# A nanobody against a sea cucumber neurocan core protein

The target is neurocan core protein from the sea cucumber Holothuria leucospilota, possibly just one domain of it.

Target sequence: MATNSLTGILVVTLLANLCDARVLGDRNIPAATQKCPHLWKEYEDNCFLMYAIPASRADAKKECEEVQGGTLVAILTDRDDEFLESYWNQTSPFTTDIWIGLKRNPDNRDEFFWDNDVSLQHTNWIKGEPNDQDTEEDCVVYIRSKYNIGWNDRECYDYKYPFICMKPRV

Starting nanobody: QVQLQESGGGLVQAGGSLRLSCAASGSSGIIFIMGWYRQAPGKEREFVAAILIGGVSDYADSVKGRFTISRDNAKNTVYLQMNSLKPEDTAVYYCAVFPLFERGYAYWGQGTQVTVSS

The site spans target strands (Leu49, Tyr51), loops (His38, Leu39, Ile53) and a helix (Asp59, Glu63). The nanobody meets it with all three binding loops, CDR1 to CDR3, and part of its framework. Numbering is sequential along each chain rather than by an antibody scheme.

All structures and outcomes here are computed, not measured. Each trial alters the template, meaning the best design so far.

## Trial 1: F101L

Q: What happens when leucine replaces Phe101 in CDR3?

A: Predicted affinity is essentially unchanged, so the template stays. The pose shifts, but leucine keeps the ring's contacts with target Asp59 and Glu63, including a backbone hydrogen bond to Glu63, and adds Lys62. An aromatic ring seems unnecessary here.

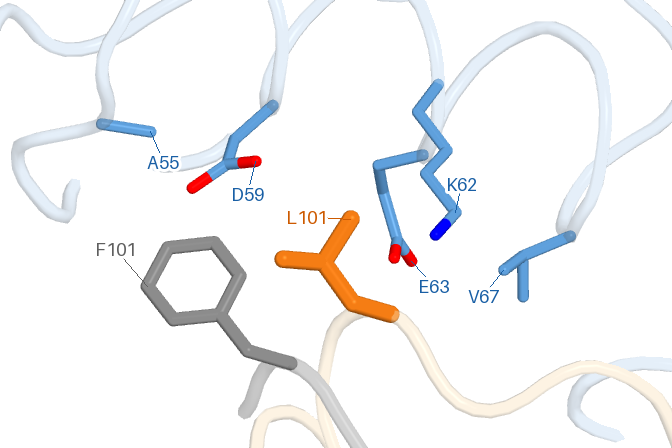
F101L near target Asp59, Lys62 and Glu63, with the old side chain gray, the new one orange and target residues blue. Here and below, any dashes link polar atoms that lie close in one sampled model; the text follows the consensus of the predictions, so the two can differ.

## Trial 2: F32Y and F101L

Q: What if F32Y, in CDR1, accompanies F101L?

A: The pair is predicted to bind worse and is dropped. Leu101 makes the same contacts as in trial 1, which points to F32Y. Phe32 lies against target Leu49 and Tyr51, whereas tyrosine keeps only Tyr51. Its hydroxyl may suit this hydrophobic patch poorly.

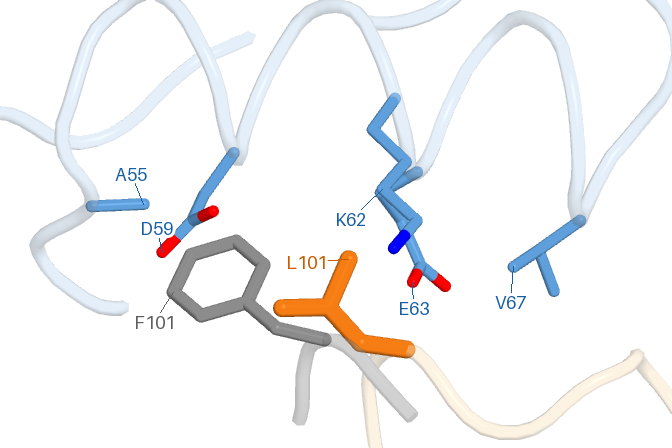
F101L beside target Asp59, Lys62 and Glu63.

## Trial 3: I33M and G104L

Q: How do I33M in CDR1 and G104L in CDR3 fare?

A: They underperform in silico, and neither is kept. Methionine preserves isoleucine's contact with target Leu39. Gly104 grazes target Val67, while leucine finds no steady partner. Binder Leu52 also loses target Leu49, which may matter, though either change could be responsible.

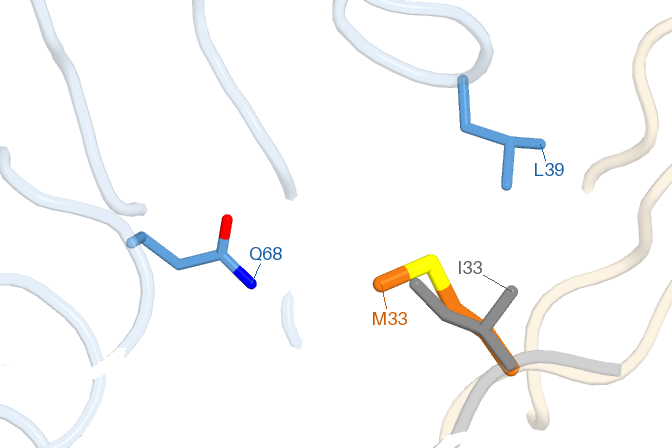
I33M with target Leu39 and Gln68.

## Trial 4: D58N and L100K

Q: What follows from D58N in CDR2 with L100K in CDR3?

A: A large predicted loss follows, and the template stands. The variant cannot be placed reliably on the target. In the template, Asp58 hydrogen-bonds to target His38 and the Leu39 backbone, while Leu100 rests on target Tyr51 and Ile53. Removing a charge from the first spot or adding one to the second could be costly.

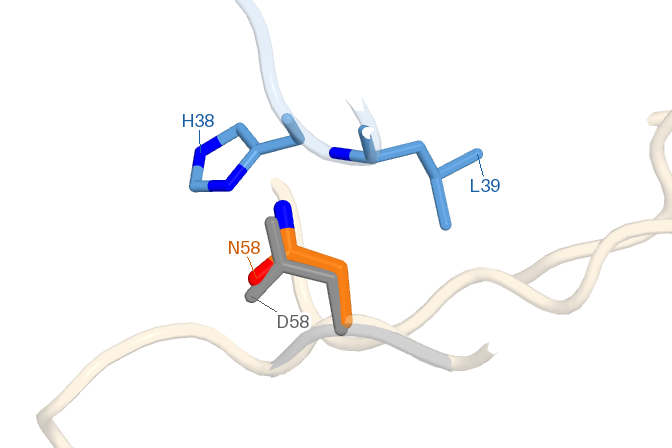
D58N, laid onto the template's pose, near target His38 and Leu39.

## Trial 5: L100F and G104K

Q: What do L100F and G104K do in CDR3?

A: Predicted affinity increases, and this becomes the template. Phe100 keeps leucine's partners, target Tyr51 and Ile53, and also reaches Ala55, Glu63 and Phe163. Lys104 only brushes target Glu66, and binder Phe101 trades packing on Glu63 for Lys62. The broad ring plausibly fills this largely hydrophobic spot better, though the two changes are not separated.

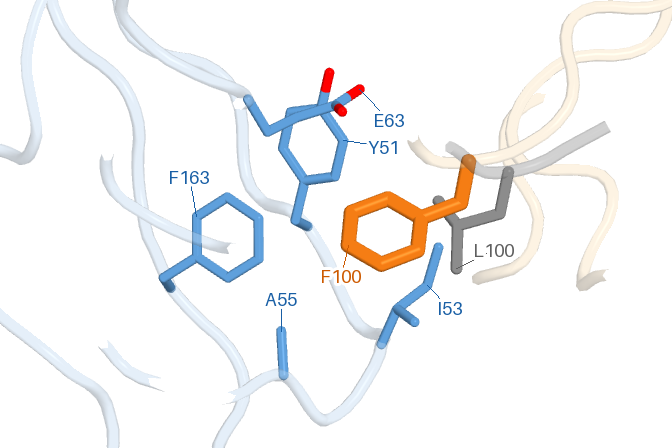
L100F among target Tyr51, Ile53, Ala55, Glu63 and Phe163.

## Trial 6: F32Y and I53Y

Q: How does the binder take two tyrosines, F32Y in CDR1 and I53Y in CDR2?

A: It is far inferior by the score, so both are dropped. Tyr32 gains hydrogen bonds to the backbone of target Met50 and Ala52 but again loses Leu49. Binder Tyr53 touches target Ile53, as its predecessor does. The pose shifts, and other contacts with target Leu39, Lys62 and Thr91 disappear. The new bonds apparently cannot repay the lost packing.

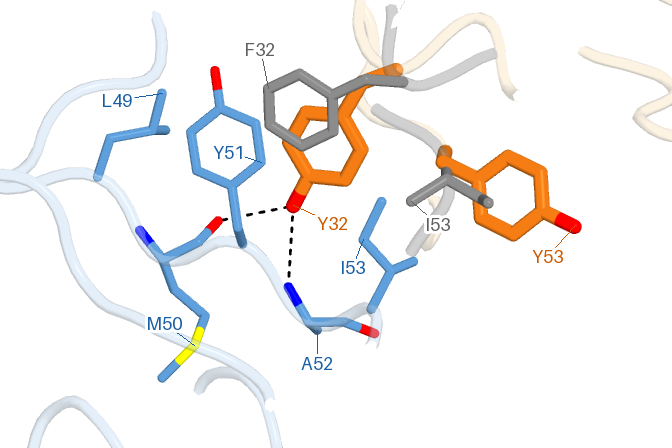
F32Y and I53Y with target Leu49, Met50, Tyr51, Ala52 and Ile53.

## Trial 7: A50F and F100S

Q: What comes of A50F in CDR2 with F100S in CDR3?

A: Predicted affinity decreases sharply, and the template is retained. No dependable pose emerges. Binder Ala50 already touches target Leu39, so a ring may crowd it, while serine is probably too small and polar to replace Phe100. Either change could account for the result.

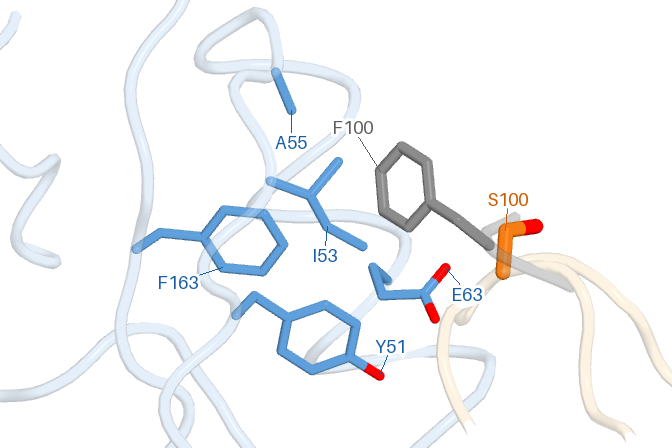
F100S, laid onto the template's pose, near target Tyr51, Ile53 and Phe163.

## Trial 8: G54N

Q: What does asparagine do in place of Gly54 in CDR2?

A: It brings a predicted gain and joins the template. Glycine has no steady partner, whereas Asn54 sits against target Ala52 and hydrogen-bonds to the Thr91 backbone. Binder Val56 loses its contact with Thr91 as the pose shifts, but the amide seems to more than compensate.

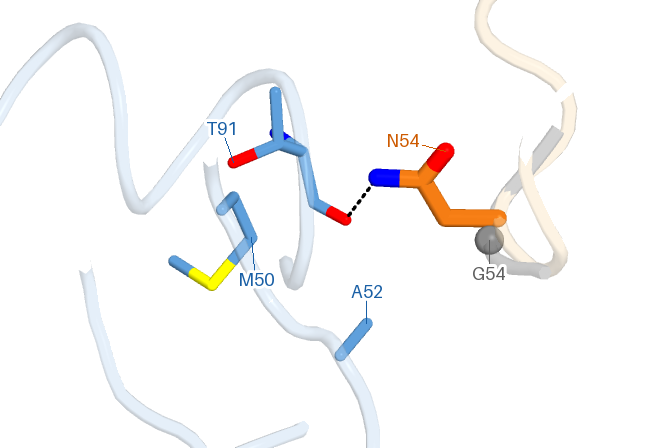
G54N with target Met50, Ala52 and Thr91.

## Trial 9: F32Y and F98D

Q: What happens when F32Y is paired with F98D in CDR3?

A: The variant is predicted to bind far worse and is set aside. It adopts a different pose, in which Tyr32 hydrogen-bonds to the backbone of target Met50 and once more lacks Leu49. Neither residue at binder position 98 holds a steady target contact, so any effect there may be indirect, perhaps through loop shape.

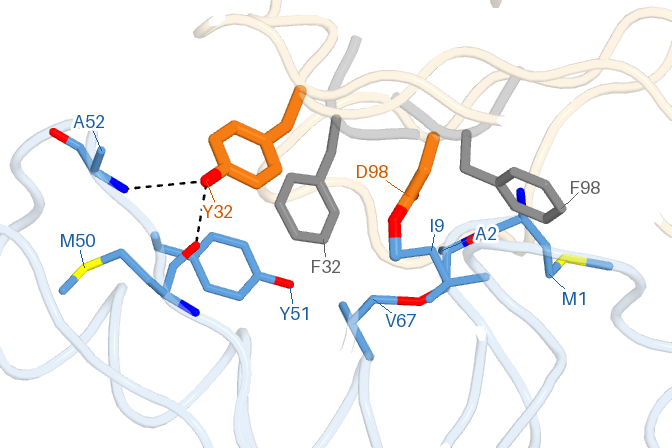
F32Y and F98D, with target residues including Met50, Tyr51 and Ala52.

## Trial 10: K104W

Q: How does tryptophan compare with Lys104 in CDR3?

A: It underperforms badly in silico, and lysine stays. In the current template Lys104 leans on target Val67, while tryptophan meets Glu66 in a shifted pose. That exchange hardly explains so large a loss, though the rigid bulk may disturb CDR3.

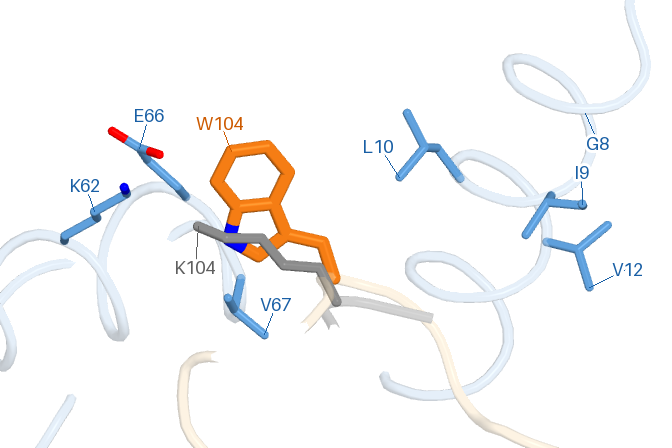
K104W near target Glu66 and Val67.

## Trial 11: F100Y

Q: What does one added hydroxyl, F100Y, do in CDR3?

A: It causes a large predicted loss, so Phe100 remains. Tyrosine keeps most of the ring's partners and hydrogen-bonds to the backbone of target Ile53, but it loses Ala55 and the pose shifts. The site may be too snug to take the hydroxyl without displacing the ring.

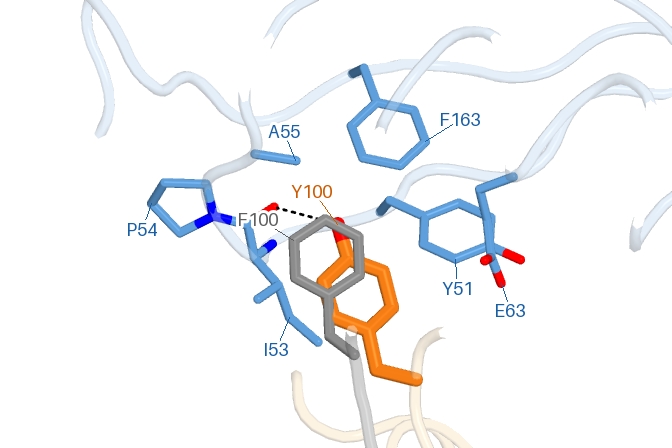
F100Y among target Tyr51, Ile53, Ala55, Glu63 and Phe163.

## Trial 12: Y105R

Q: What if arginine replaces Tyr105 in CDR3?

A: The two designs are about level by the score, and the template is unchanged. Tyrosine skims target Asn4 and Thr7, while arginine lies against Leu10 and Val67. Any benefit from that packing may be offset by placing a charge near hydrophobic residues.

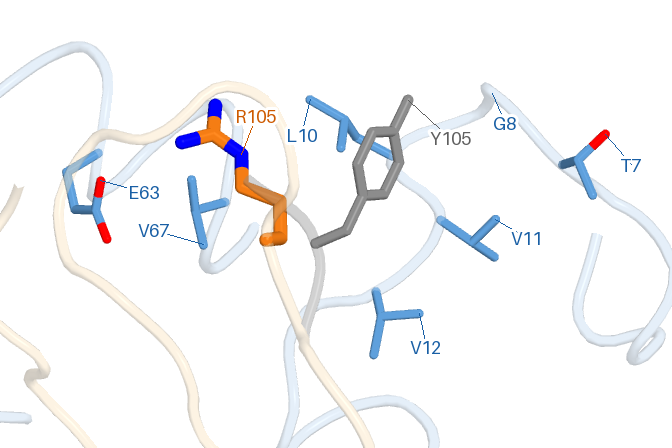
Y105R near target Thr7, Leu10 and Val67.

## Trial 13: D58S and F98I

Q: How do D58S in CDR2 and F98I in CDR3 perform?

A: They are far inferior by the score and are discarded. The variant's pose is uncertain. Serine is shorter than Asp58 and may miss its hydrogen bonds to target His38 and Leu39. Phe98 has no steady target contact but could support the loop, so the cause is unresolved.

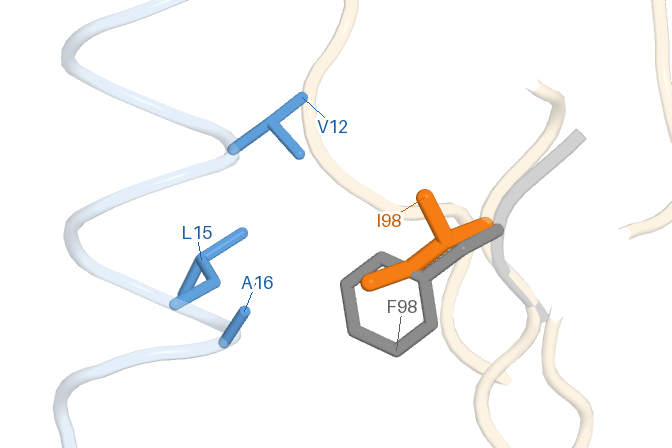
F98I, laid onto the template's pose, with target Val12, Leu15 and Ala16.

## Trial 14: F101L and K104G

Q: What results from F101L with K104G, a return to glycine, in CDR3?

A: This pair outperforms the template in silico and takes its place. Leu101 touches target Asp59 just as phenylalanine does, and Gly104 only grazes Val67, where lysine packs. These contacts do not explain the gain. Smaller side chains may let the loop settle, but neither change is tested alone on this template.

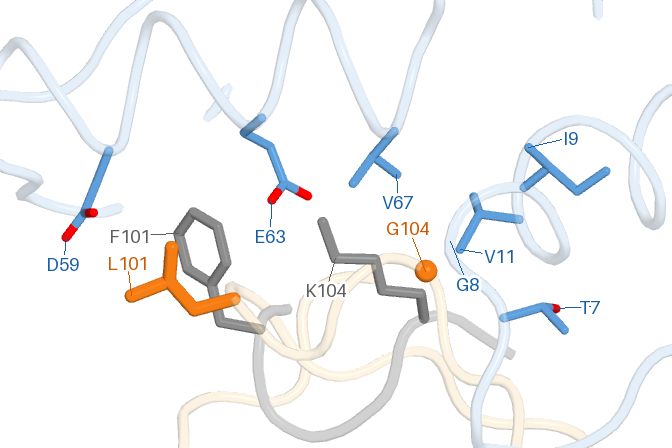
F101L and K104G near target Asp59, Glu63 and Val67.

## Trial 15: D58T

Q: What does threonine do in place of Asp58 in CDR2?

A: Predicted affinity decreases steeply, and aspartate is kept. Thr58 still touches target His38 and Leu39 but forms neither hydrogen bond, and binder Leu101's added contacts with target Lys62 and Glu63 do not make up for it. This lone change suggests that the carboxylate anchors the binder, which fits trials 4 and 13.

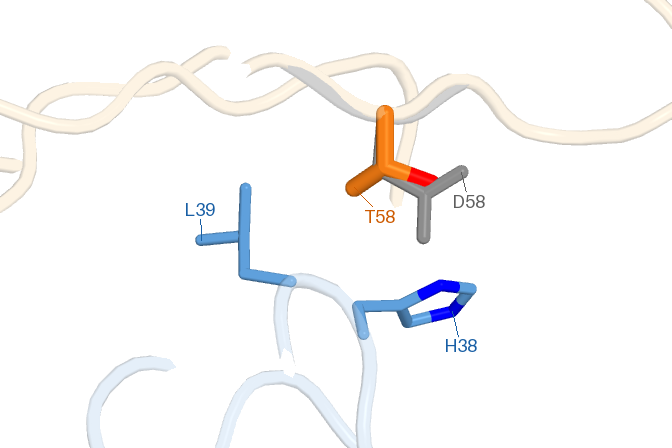
D58T by target His38 and Leu39, with the template laid onto the new pose.

## The overall best design

The design from trial 14 carries G54N, L100F and F101L. It is predicted to bind far better than the starting nanobody, and its interface is modelled with confidence.

Final sequence: QVQLQESGGGLVQAGGSLRLSCAASGSSGIIFIMGWYRQAPGKEREFVAAILINGVSDYADSVKGRFTISRDNAKNTVYLQMNSLKPEDTAVYYCAVFPFLERGYAYWGQGTQVTVSS

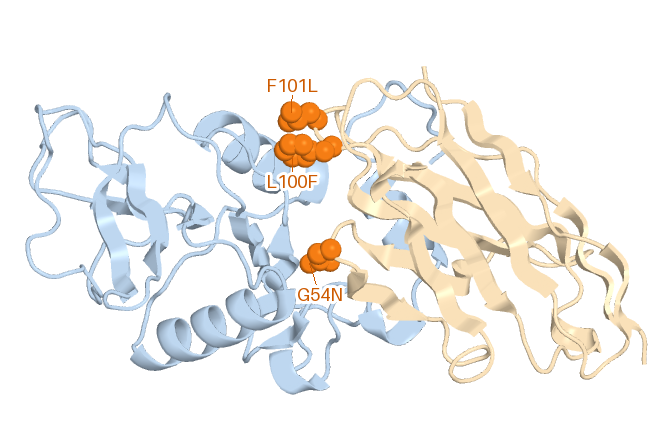
The whole final complex, with the target pale blue, the binder pale orange and side chains that differ from the start as orange spheres.

## What this target wants

The predictions favor hydrophobic packing flanked by well-placed hydrogen bonds. Binder Phe32 and Phe100 cover the patch around target Tyr51 and Ile53, reaching Leu49 and Phe163 respectively, with support from binder Ile30 and Ile53. Binder Ile33, Ala50 and Leu52 surround target Leu39, and framework Phe47 meets target His38.

For polar contacts, the predictions favor aspartate at binder position 58, bonding to target His38 and the Leu39 backbone, and asparagine at 54, reaching the Thr91 backbone. Position 101 accepts leucine or phenylalanine, 104 needs no side chain, and 105 tolerates tyrosine or arginine.

They weigh against replacing Asp58, putting tryptophan at 104, and using tyrosine at 32 or 100, where even new hydrogen bonds accompany predicted losses. Keeping Ala50 and Phe98 is prudent, although neither is tested alone.